# A nanobody against an extracellular metalloproteinase from Orbiliaceae

The surface that this nanobody covered on its target, an extracellular metalloproteinase from Orbiliaceae, was a patch of strands bordered by loops. It was largely polar, with acidic, amide and hydroxyl side chains set among histidines and an arginine. All structures here were computed, and every verdict on binding is a prediction drawn from a modelled interface, with nothing measured.

Target sequence: MSFSWRINVTVVNNSESDMHYENCSPQVMHHDDPPTVPKGSKKTFIVSFSGADVGDHYIQYSHSGESVRLYFQSKRSTNSPITTNDPENDRRIRSSSNSGPGVYDRSVEYHVAEGLHKG

Starting nanobody: EVQLVESGGGVVQPGGSLRLSCVASRIITDINSFAWYRQTPGNQRDWLATIGYGDRTNYADSVKGRFTVSRDNAKNTVYLQMNSLRPEDTALYYCRDNDDQYWGQGTLVTVSS

Residues are numbered sequentially along each chain, without an antibody numbering scheme. At the outset, the binder's Ser33 in CDR1 and Arg96 and Asn98 in CDR3 converged on the target's Glu22. Nearby, the binder's Asp99 hydrogen-bonded to the target's Asn23, and its Gln101 rested against Ser67. Its framework residue Trp47 lay on the target's His20, and Arg56 in CDR2 formed a salt bridge with Asp33.

Each step made one or more swaps in the template, meaning the best design up to that point.

## 1. Positions 33 and 96

The first step put arginine in place of Ser33 and alanine in place of Arg96. The serine had hydrogen-bonded to the backbone of the target's Glu22, while the arginine had formed a salt bridge with Glu22 and a hydrogen bond with Ser67.

The pair likely made the nanobody a far looser binder than the template, which was kept. No reliable binding pose emerged. Crowding at position 33 and loss of charge at 96 were both plausible causes, and this step could not separate them.

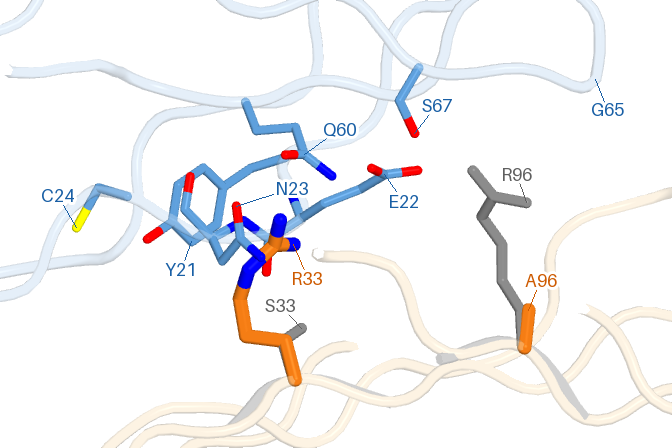
Arginine in place of Ser33 and alanine in place of Arg96, overlaid on the earlier pose near the target's Glu22, Asn23 and Ser67, with old side chains gray, new ones orange and target residues blue. The close-ups each come from a single predicted structure, whose polar contacts are dashed; only those that persist from model to model count as bonds in the text.

## 2. Position 50

Asparagine was tried in place of Thr50, a CDR2 residue that only grazed the target's Tyr21 and Glu22.

The variant showed better predicted binding and became the template. The asparagine made the same faint contacts, so these did not explain the gain. Its amide may have suited the polar surroundings better than threonine's branched side chain.

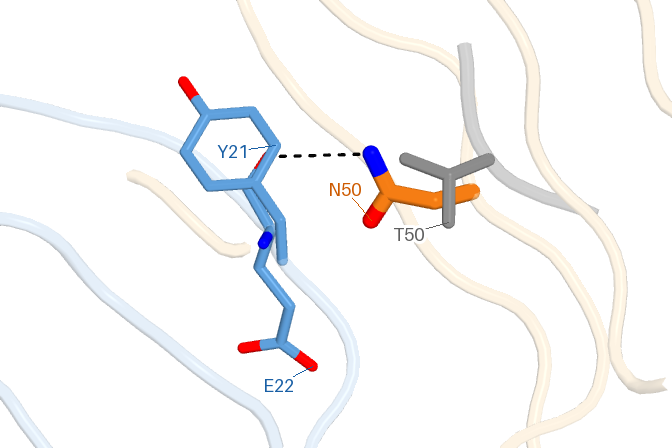
Asparagine in place of Thr50, beside the target's Tyr21 and Glu22.

## 3. Position 96

Phenylalanine went in place of Arg96, which in this template hydrogen-bonded to the target's Ser67.

Against the target, the variant was predicted to perform far worse than the template, and it was dropped. It could not be placed with confidence. An aromatic ring offers neither a hydrogen-bond donor for Ser67 nor a positive charge to complement nearby Glu22, which probably made it a poor match.

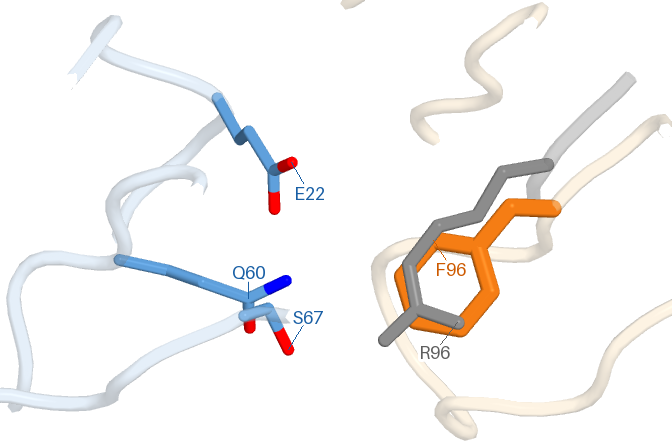
Phenylalanine in place of Arg96, with the target's Glu22, Gln60 and Ser67.

## 4. Positions 50 and 98

This step put threonine in place of Asn50 and proline in place of Asn98. Asn50 had brushed the target's Tyr21 and Glu22. Asn98 had lain against Glu22 and used its own backbone to hydrogen-bond to the target's Gln60.

Together the swaps greatly weakened predicted affinity, and neither was kept. The model gave no dependable pose. Since the starting design had docked with threonine at 50, proline was the likelier cause. It restricts the backbone and lacks an amide hydrogen, so it may have disturbed the way CDR3 met Gln60.

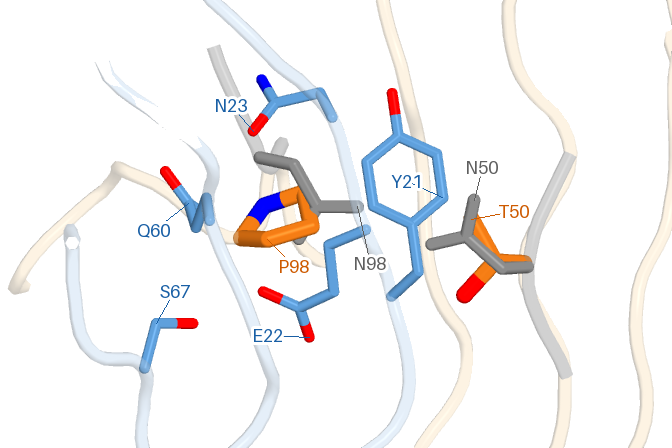
Threonine in place of Asn50 and proline in place of Asn98, overlaid on the earlier pose near the target's Tyr21, Glu22 and Gln60.

## 5. Position 50

Glutamate was introduced in place of Asn50, at the edge of contact with the target's Tyr21 and Glu22.

Swapped into the template, it was computed to impair binding severely, and the asparagine stayed. No convincing complex was found. A carboxylate so near Glu22 would be expected to repel it, a reminder that a lightly touching position can still be sensitive to charge.

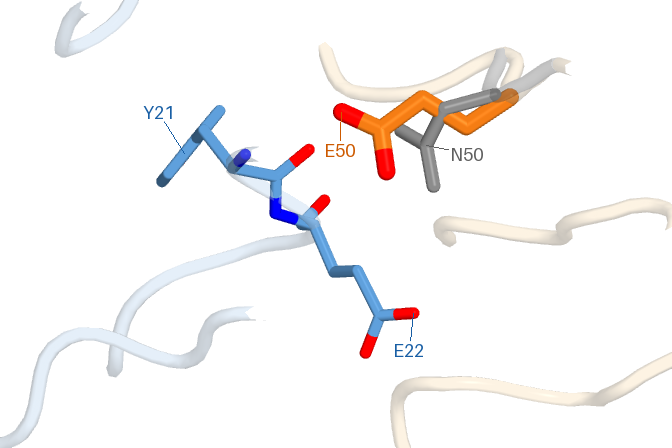
Glutamate in place of Asn50, overlaid on the earlier pose beside the target's Tyr21 and Glu22.

## 6. Positions 98 and 101

CDR3 received arginine in place of Asn98 and leucine in place of Gln101. Asn98 had contacted the target's Glu22 and Gln60, whereas Gln101 only skimmed Gln60, Ser67 and Arg69 in this template.

Versus the template, this variant was probably a much weaker binder, and it was set aside. Its position on the target was uncertain. Arginine may have been too long for the space at 98, or leucine ill suited to polar neighbors, but neither could be blamed alone.

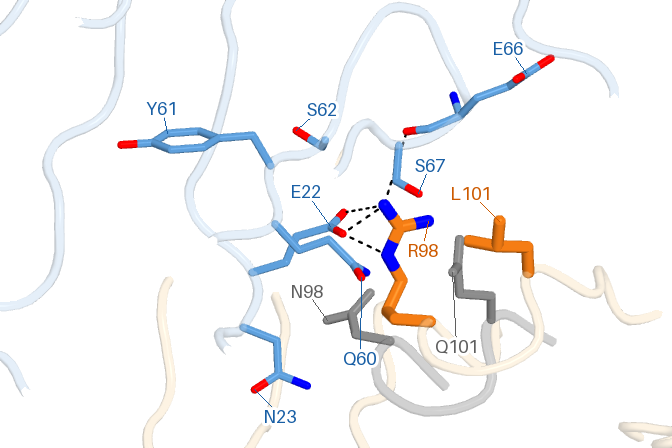
Arginine in place of Asn98 and leucine in place of Gln101, with the target's Glu22, Asn23, Gln60 and Ser67.

## 7. Position 98

Aspartate was tested in place of Asn98, whose contacts were again with the target's Glu22 and Gln60.

The swap likely made the nanobody a far looser binder, so the template stood. No trustworthy pose was obtained. Aspartate has nearly the shape of asparagine, which pointed to chemistry as the cause: a neutral amide able to donate hydrogen bonds had become a negative charge next to Glu22.

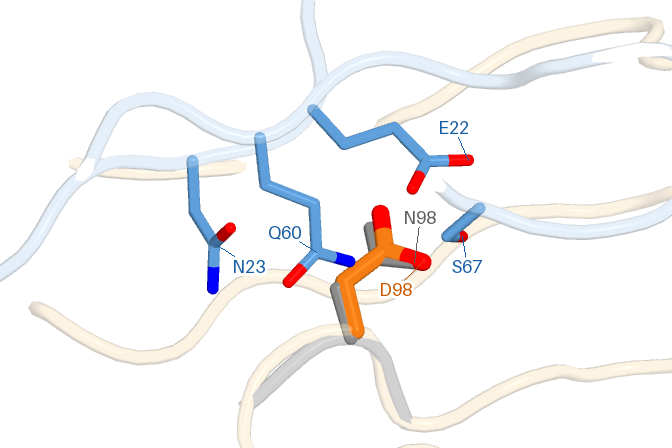
Aspartate in place of Asn98, overlaid on the earlier pose near the target's Glu22, Asn23 and Gln60.

## 8. Position 33

Proline went in place of Ser33, the CDR1 residue hydrogen-bonded to the backbone of the target's Glu22.

The variant showed much poorer predicted binding and was discarded. It settled into no clear binding mode. Proline has no hydroxyl with which to keep that bond, and its ring may also have altered the loop.

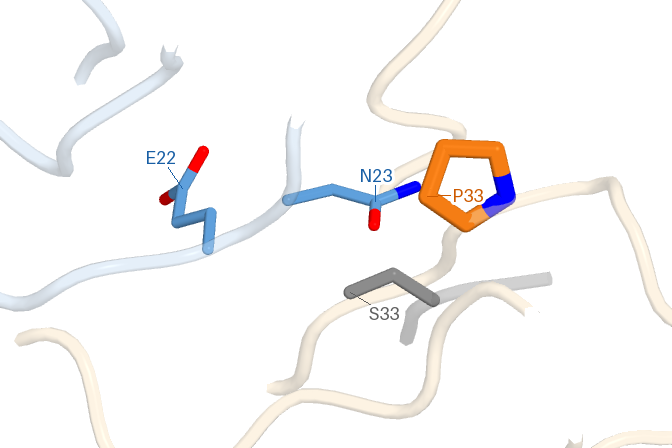
Proline in place of Ser33, beside the target's Glu22 and Asn23.

## 9. Position 96

Lysine was tried in place of Arg96, which was hydrogen-bonded to the target's Ser67.

In the model, the variant performed better than the template and succeeded it. Lys96 kept the bond to Ser67 and formed a salt bridge with Glu22, a pairing that arginine had made in the starting design but not in the outgoing template. Lysine's compact charged tip probably reached both partners more easily than a broad guanidinium group.

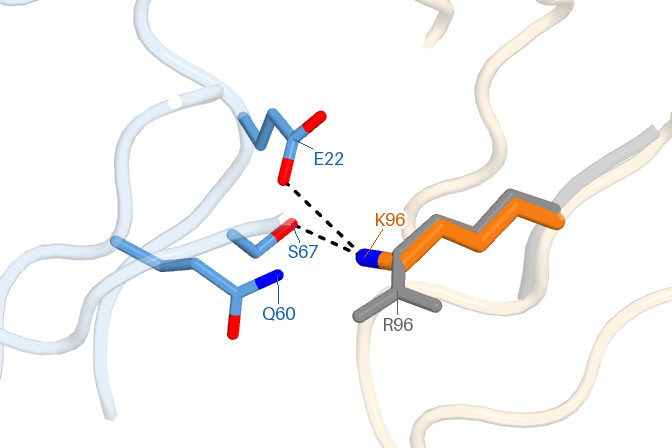
Lysine in place of Arg96, with the target's Glu22, Gln60 and Ser67.

## 10. Position 58

Threonine was put in place of Asn58, a CDR2 residue in marginal contact with the target's Thr36.

The swap left predicted affinity about as it was, and the template retained Asn58. The threonine had no persistent contact with the target, suggesting that the original touch had contributed little.

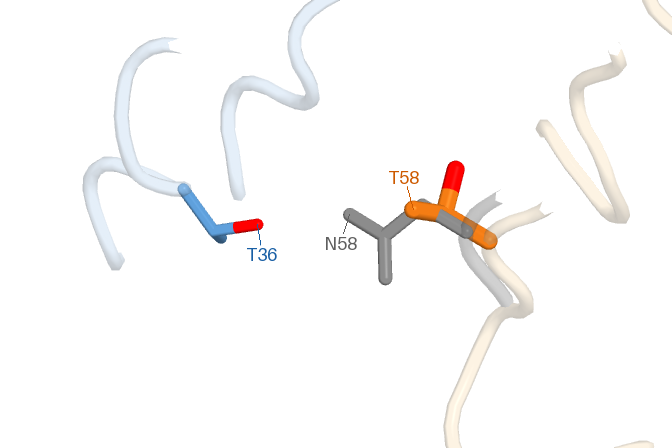
Threonine in place of Asn58, near the target's Thr36.

## 11. Position 33

Asparagine was introduced in place of Ser33, which now rested against the target's Asn23 as well as bonding to the backbone of Glu22.

Placed in the template, it was computed to impair binding greatly and was not adopted. The model could not dock the variant reliably. Asparagine can form hydrogen bonds, but it is larger than serine and probably could not make the same short connection.

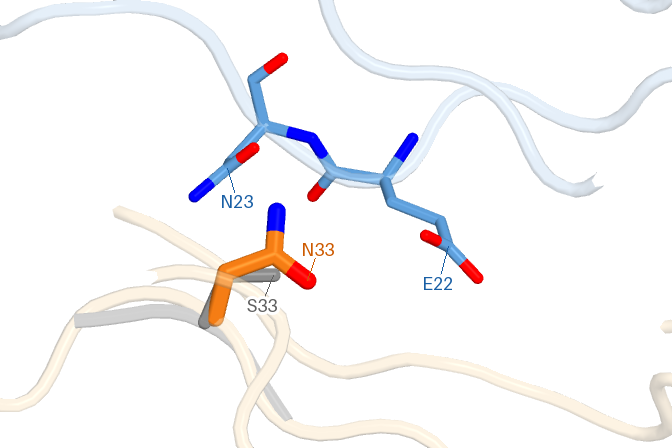
Asparagine in place of Ser33, overlaid on the earlier pose beside the target's Glu22 and Asn23.

## 12. Position 33

Alanine was tested in place of Ser33, with the same contacts to the target's Glu22 and Asn23 at stake.

Compared with the template, this was probably a much weaker binder, and serine remained. Once again there was no credible pose. Alanine is essentially serine without its hydroxyl, so crowding was an unlikely explanation. Taken with the other swaps here, the result suggested that the position needed both small size and a hydroxyl.

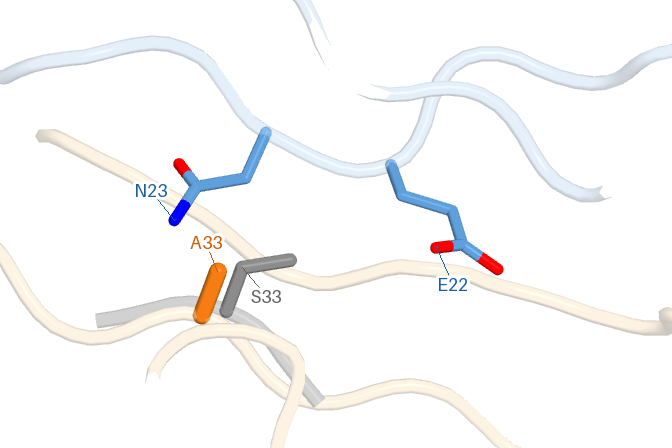
Alanine in place of Ser33, beside the target's Glu22 and Asn23.

## 13. Positions 31 and 101

This step put arginine in place of Ile31 and arginine in place of Gln101. Ile31, in CDR1, had no lasting contact with the target, while Gln101 by now hydrogen-bonded to the target's Gln60.

The pair likely made the nanobody a tighter binder, and both swaps entered the template. Arg101 lay against the target's Gln60 and Arg69 and reached Glu88 to form a salt bridge. That bridge may have outweighed both the like charge of Arg69 and the loss of the bond from the binder's Lys96 to Ser67. Arg31 made no regular contact, but neither swap was tested alone, so the credit could not be assigned.

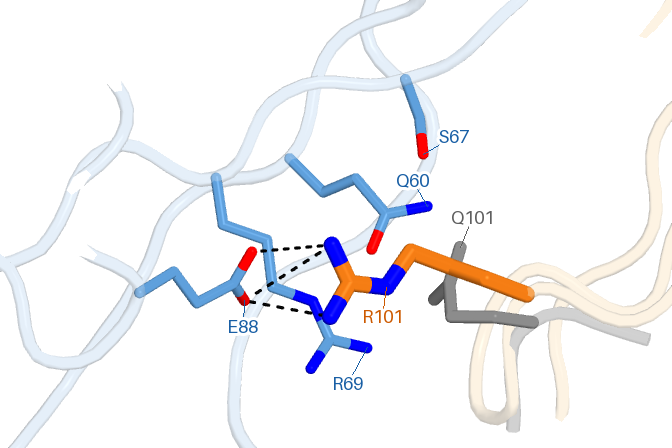
Arginine in place of Gln101, with the target's Gln60, Ser67, Arg69 and Glu88.

## 14. Position 98

Histidine went in place of Asn98, which lay against the target's Glu22 and now bonded through its own backbone to both Asn23 and Gln60.

The variant showed far poorer predicted binding and was rejected. It lacked a well-defined pose. The ring may have been too bulky for the backbone to stay within reach of its partners. Every replacement tried here was consistent with a close fit around a small, neutral amide.

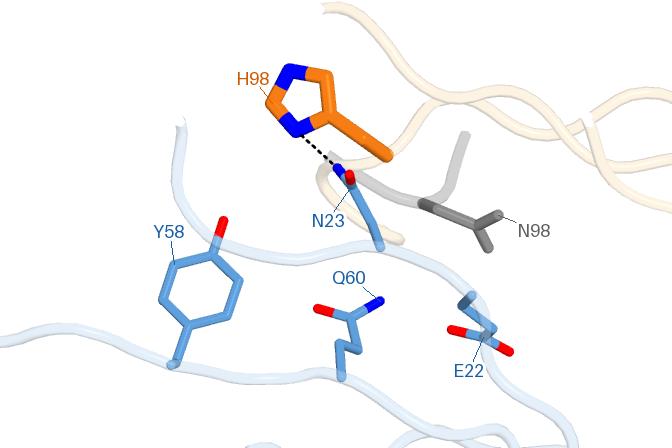
Histidine in place of Asn98, with the target's Glu22, Asn23 and Gln60.

## 15. Positions 50 and 101

The step combined histidine in place of Asn50 with leucine in place of Arg101. In this template Asn50 leaned on the target's Glu22 and hydrogen-bonded to its backbone. Arg101 contacted Gln60 and Arg69 and was paired with Glu88.

The variant was predicted to perform far worse than the template, which was kept. His50 preserved the backbone bond and rested on the target's Tyr21, but Leu101 only brushed Gln60 and Ser67, and the bridge to Glu88 was gone.

Elsewhere, the binder's Tyr37 lost its contacts with the target's Glu22 and Gly65, and Ser33 no longer lay against Asn23. Lys96 regained its bond to Ser67, and Arg56 gained packing against the target's Asp33. The losses plausibly outweighed these gains, though the share due to each swap was unknown.

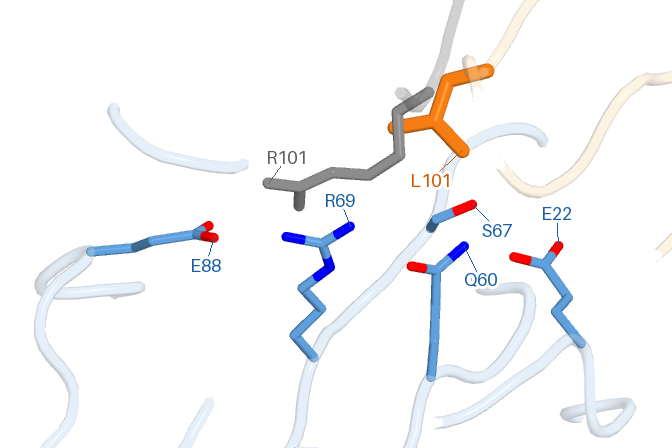
Leucine in place of Arg101, with the target's Gln60, Ser67, Arg69 and Glu88.

## 16. Position 58

Leucine was tried in place of Asn58, still only just in touch with the target's Thr36.

The swap left predicted affinity essentially unchanged and was not carried forward. Leu58 grazed the target's His20, Tyr21 and Thr36, and the binder's Arg56 gained packing against Asp33. These additions were apparently too slight to matter.

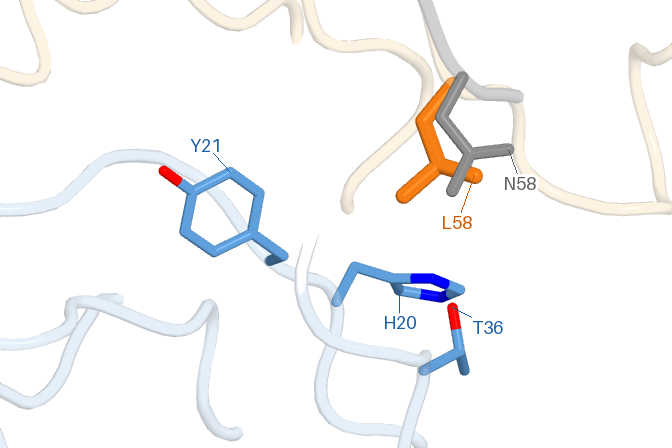
Leucine in place of Asn58, near the target's His20, Tyr21 and Thr36.

## The resulting design

The best design was the template formed in step 13, carrying Arg31, Asn50, Lys96 and Arg101. It was predicted to bind far better than the starting nanobody, and its interface was modelled with confidence.

Final nanobody: EVQLVESGGGVVQPGGSLRLSCVASRIITDRNSFAWYRQTPGNQRDWLANIGYGDRTNYADSVKGRFTVSRDNAKNTVYLQMNSLRPEDTALYYCKDNDDRYWGQGTLVTVSS

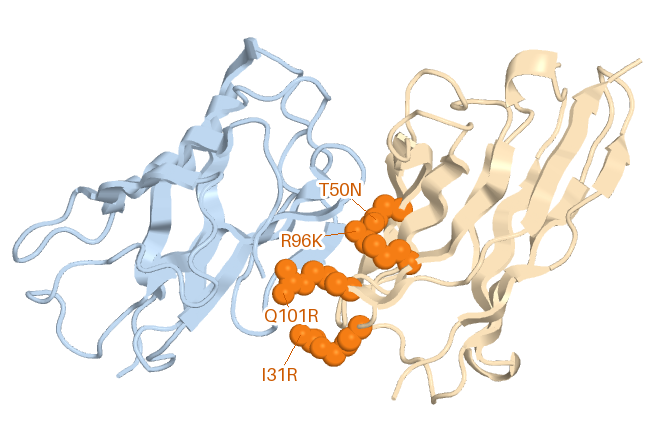
The whole final complex, with the target pale blue, the binder pale orange and the side chains that differ from the start shown as orange spheres.

## What this target wants from a binder

The predictions favored a ring of well-fitted polar groups around the target's Glu22. On the binder, this meant serine at 33 and asparagine at 50 to bond to that residue's backbone, lysine at 96 to pair with its charge, and asparagine at 98 to lie against it while the loop's backbone met Asn23 and Gln60. Arginine at 101 extended the interface to the target's Glu88, although its benefit was seen only together with Arg31.

Several unvaried binder residues supported this center in the model. Tyr37 bonded to the target's Glu22 and the backbone of Glu66, Gln44 to Glu114, and Arg45 to the backbone of Gly65. Trp47 covered His20 and Ser62, Arg56 paired with Asp33, and Asp99 bonded to Asn23 and Arg69. Binder position 58 was peripheral and tolerated both small polar and hydrophobic side chains.

The predictions disfavored acidic residues at binder positions 50 and 98, an aromatic ring at 96, and every replacement tried for Ser33 or Asn98. Leucine at 101 appeared only in double swaps, both predicted to bind far worse. Near the target's Glu22, they favored exact size and complementary charge over added bulk.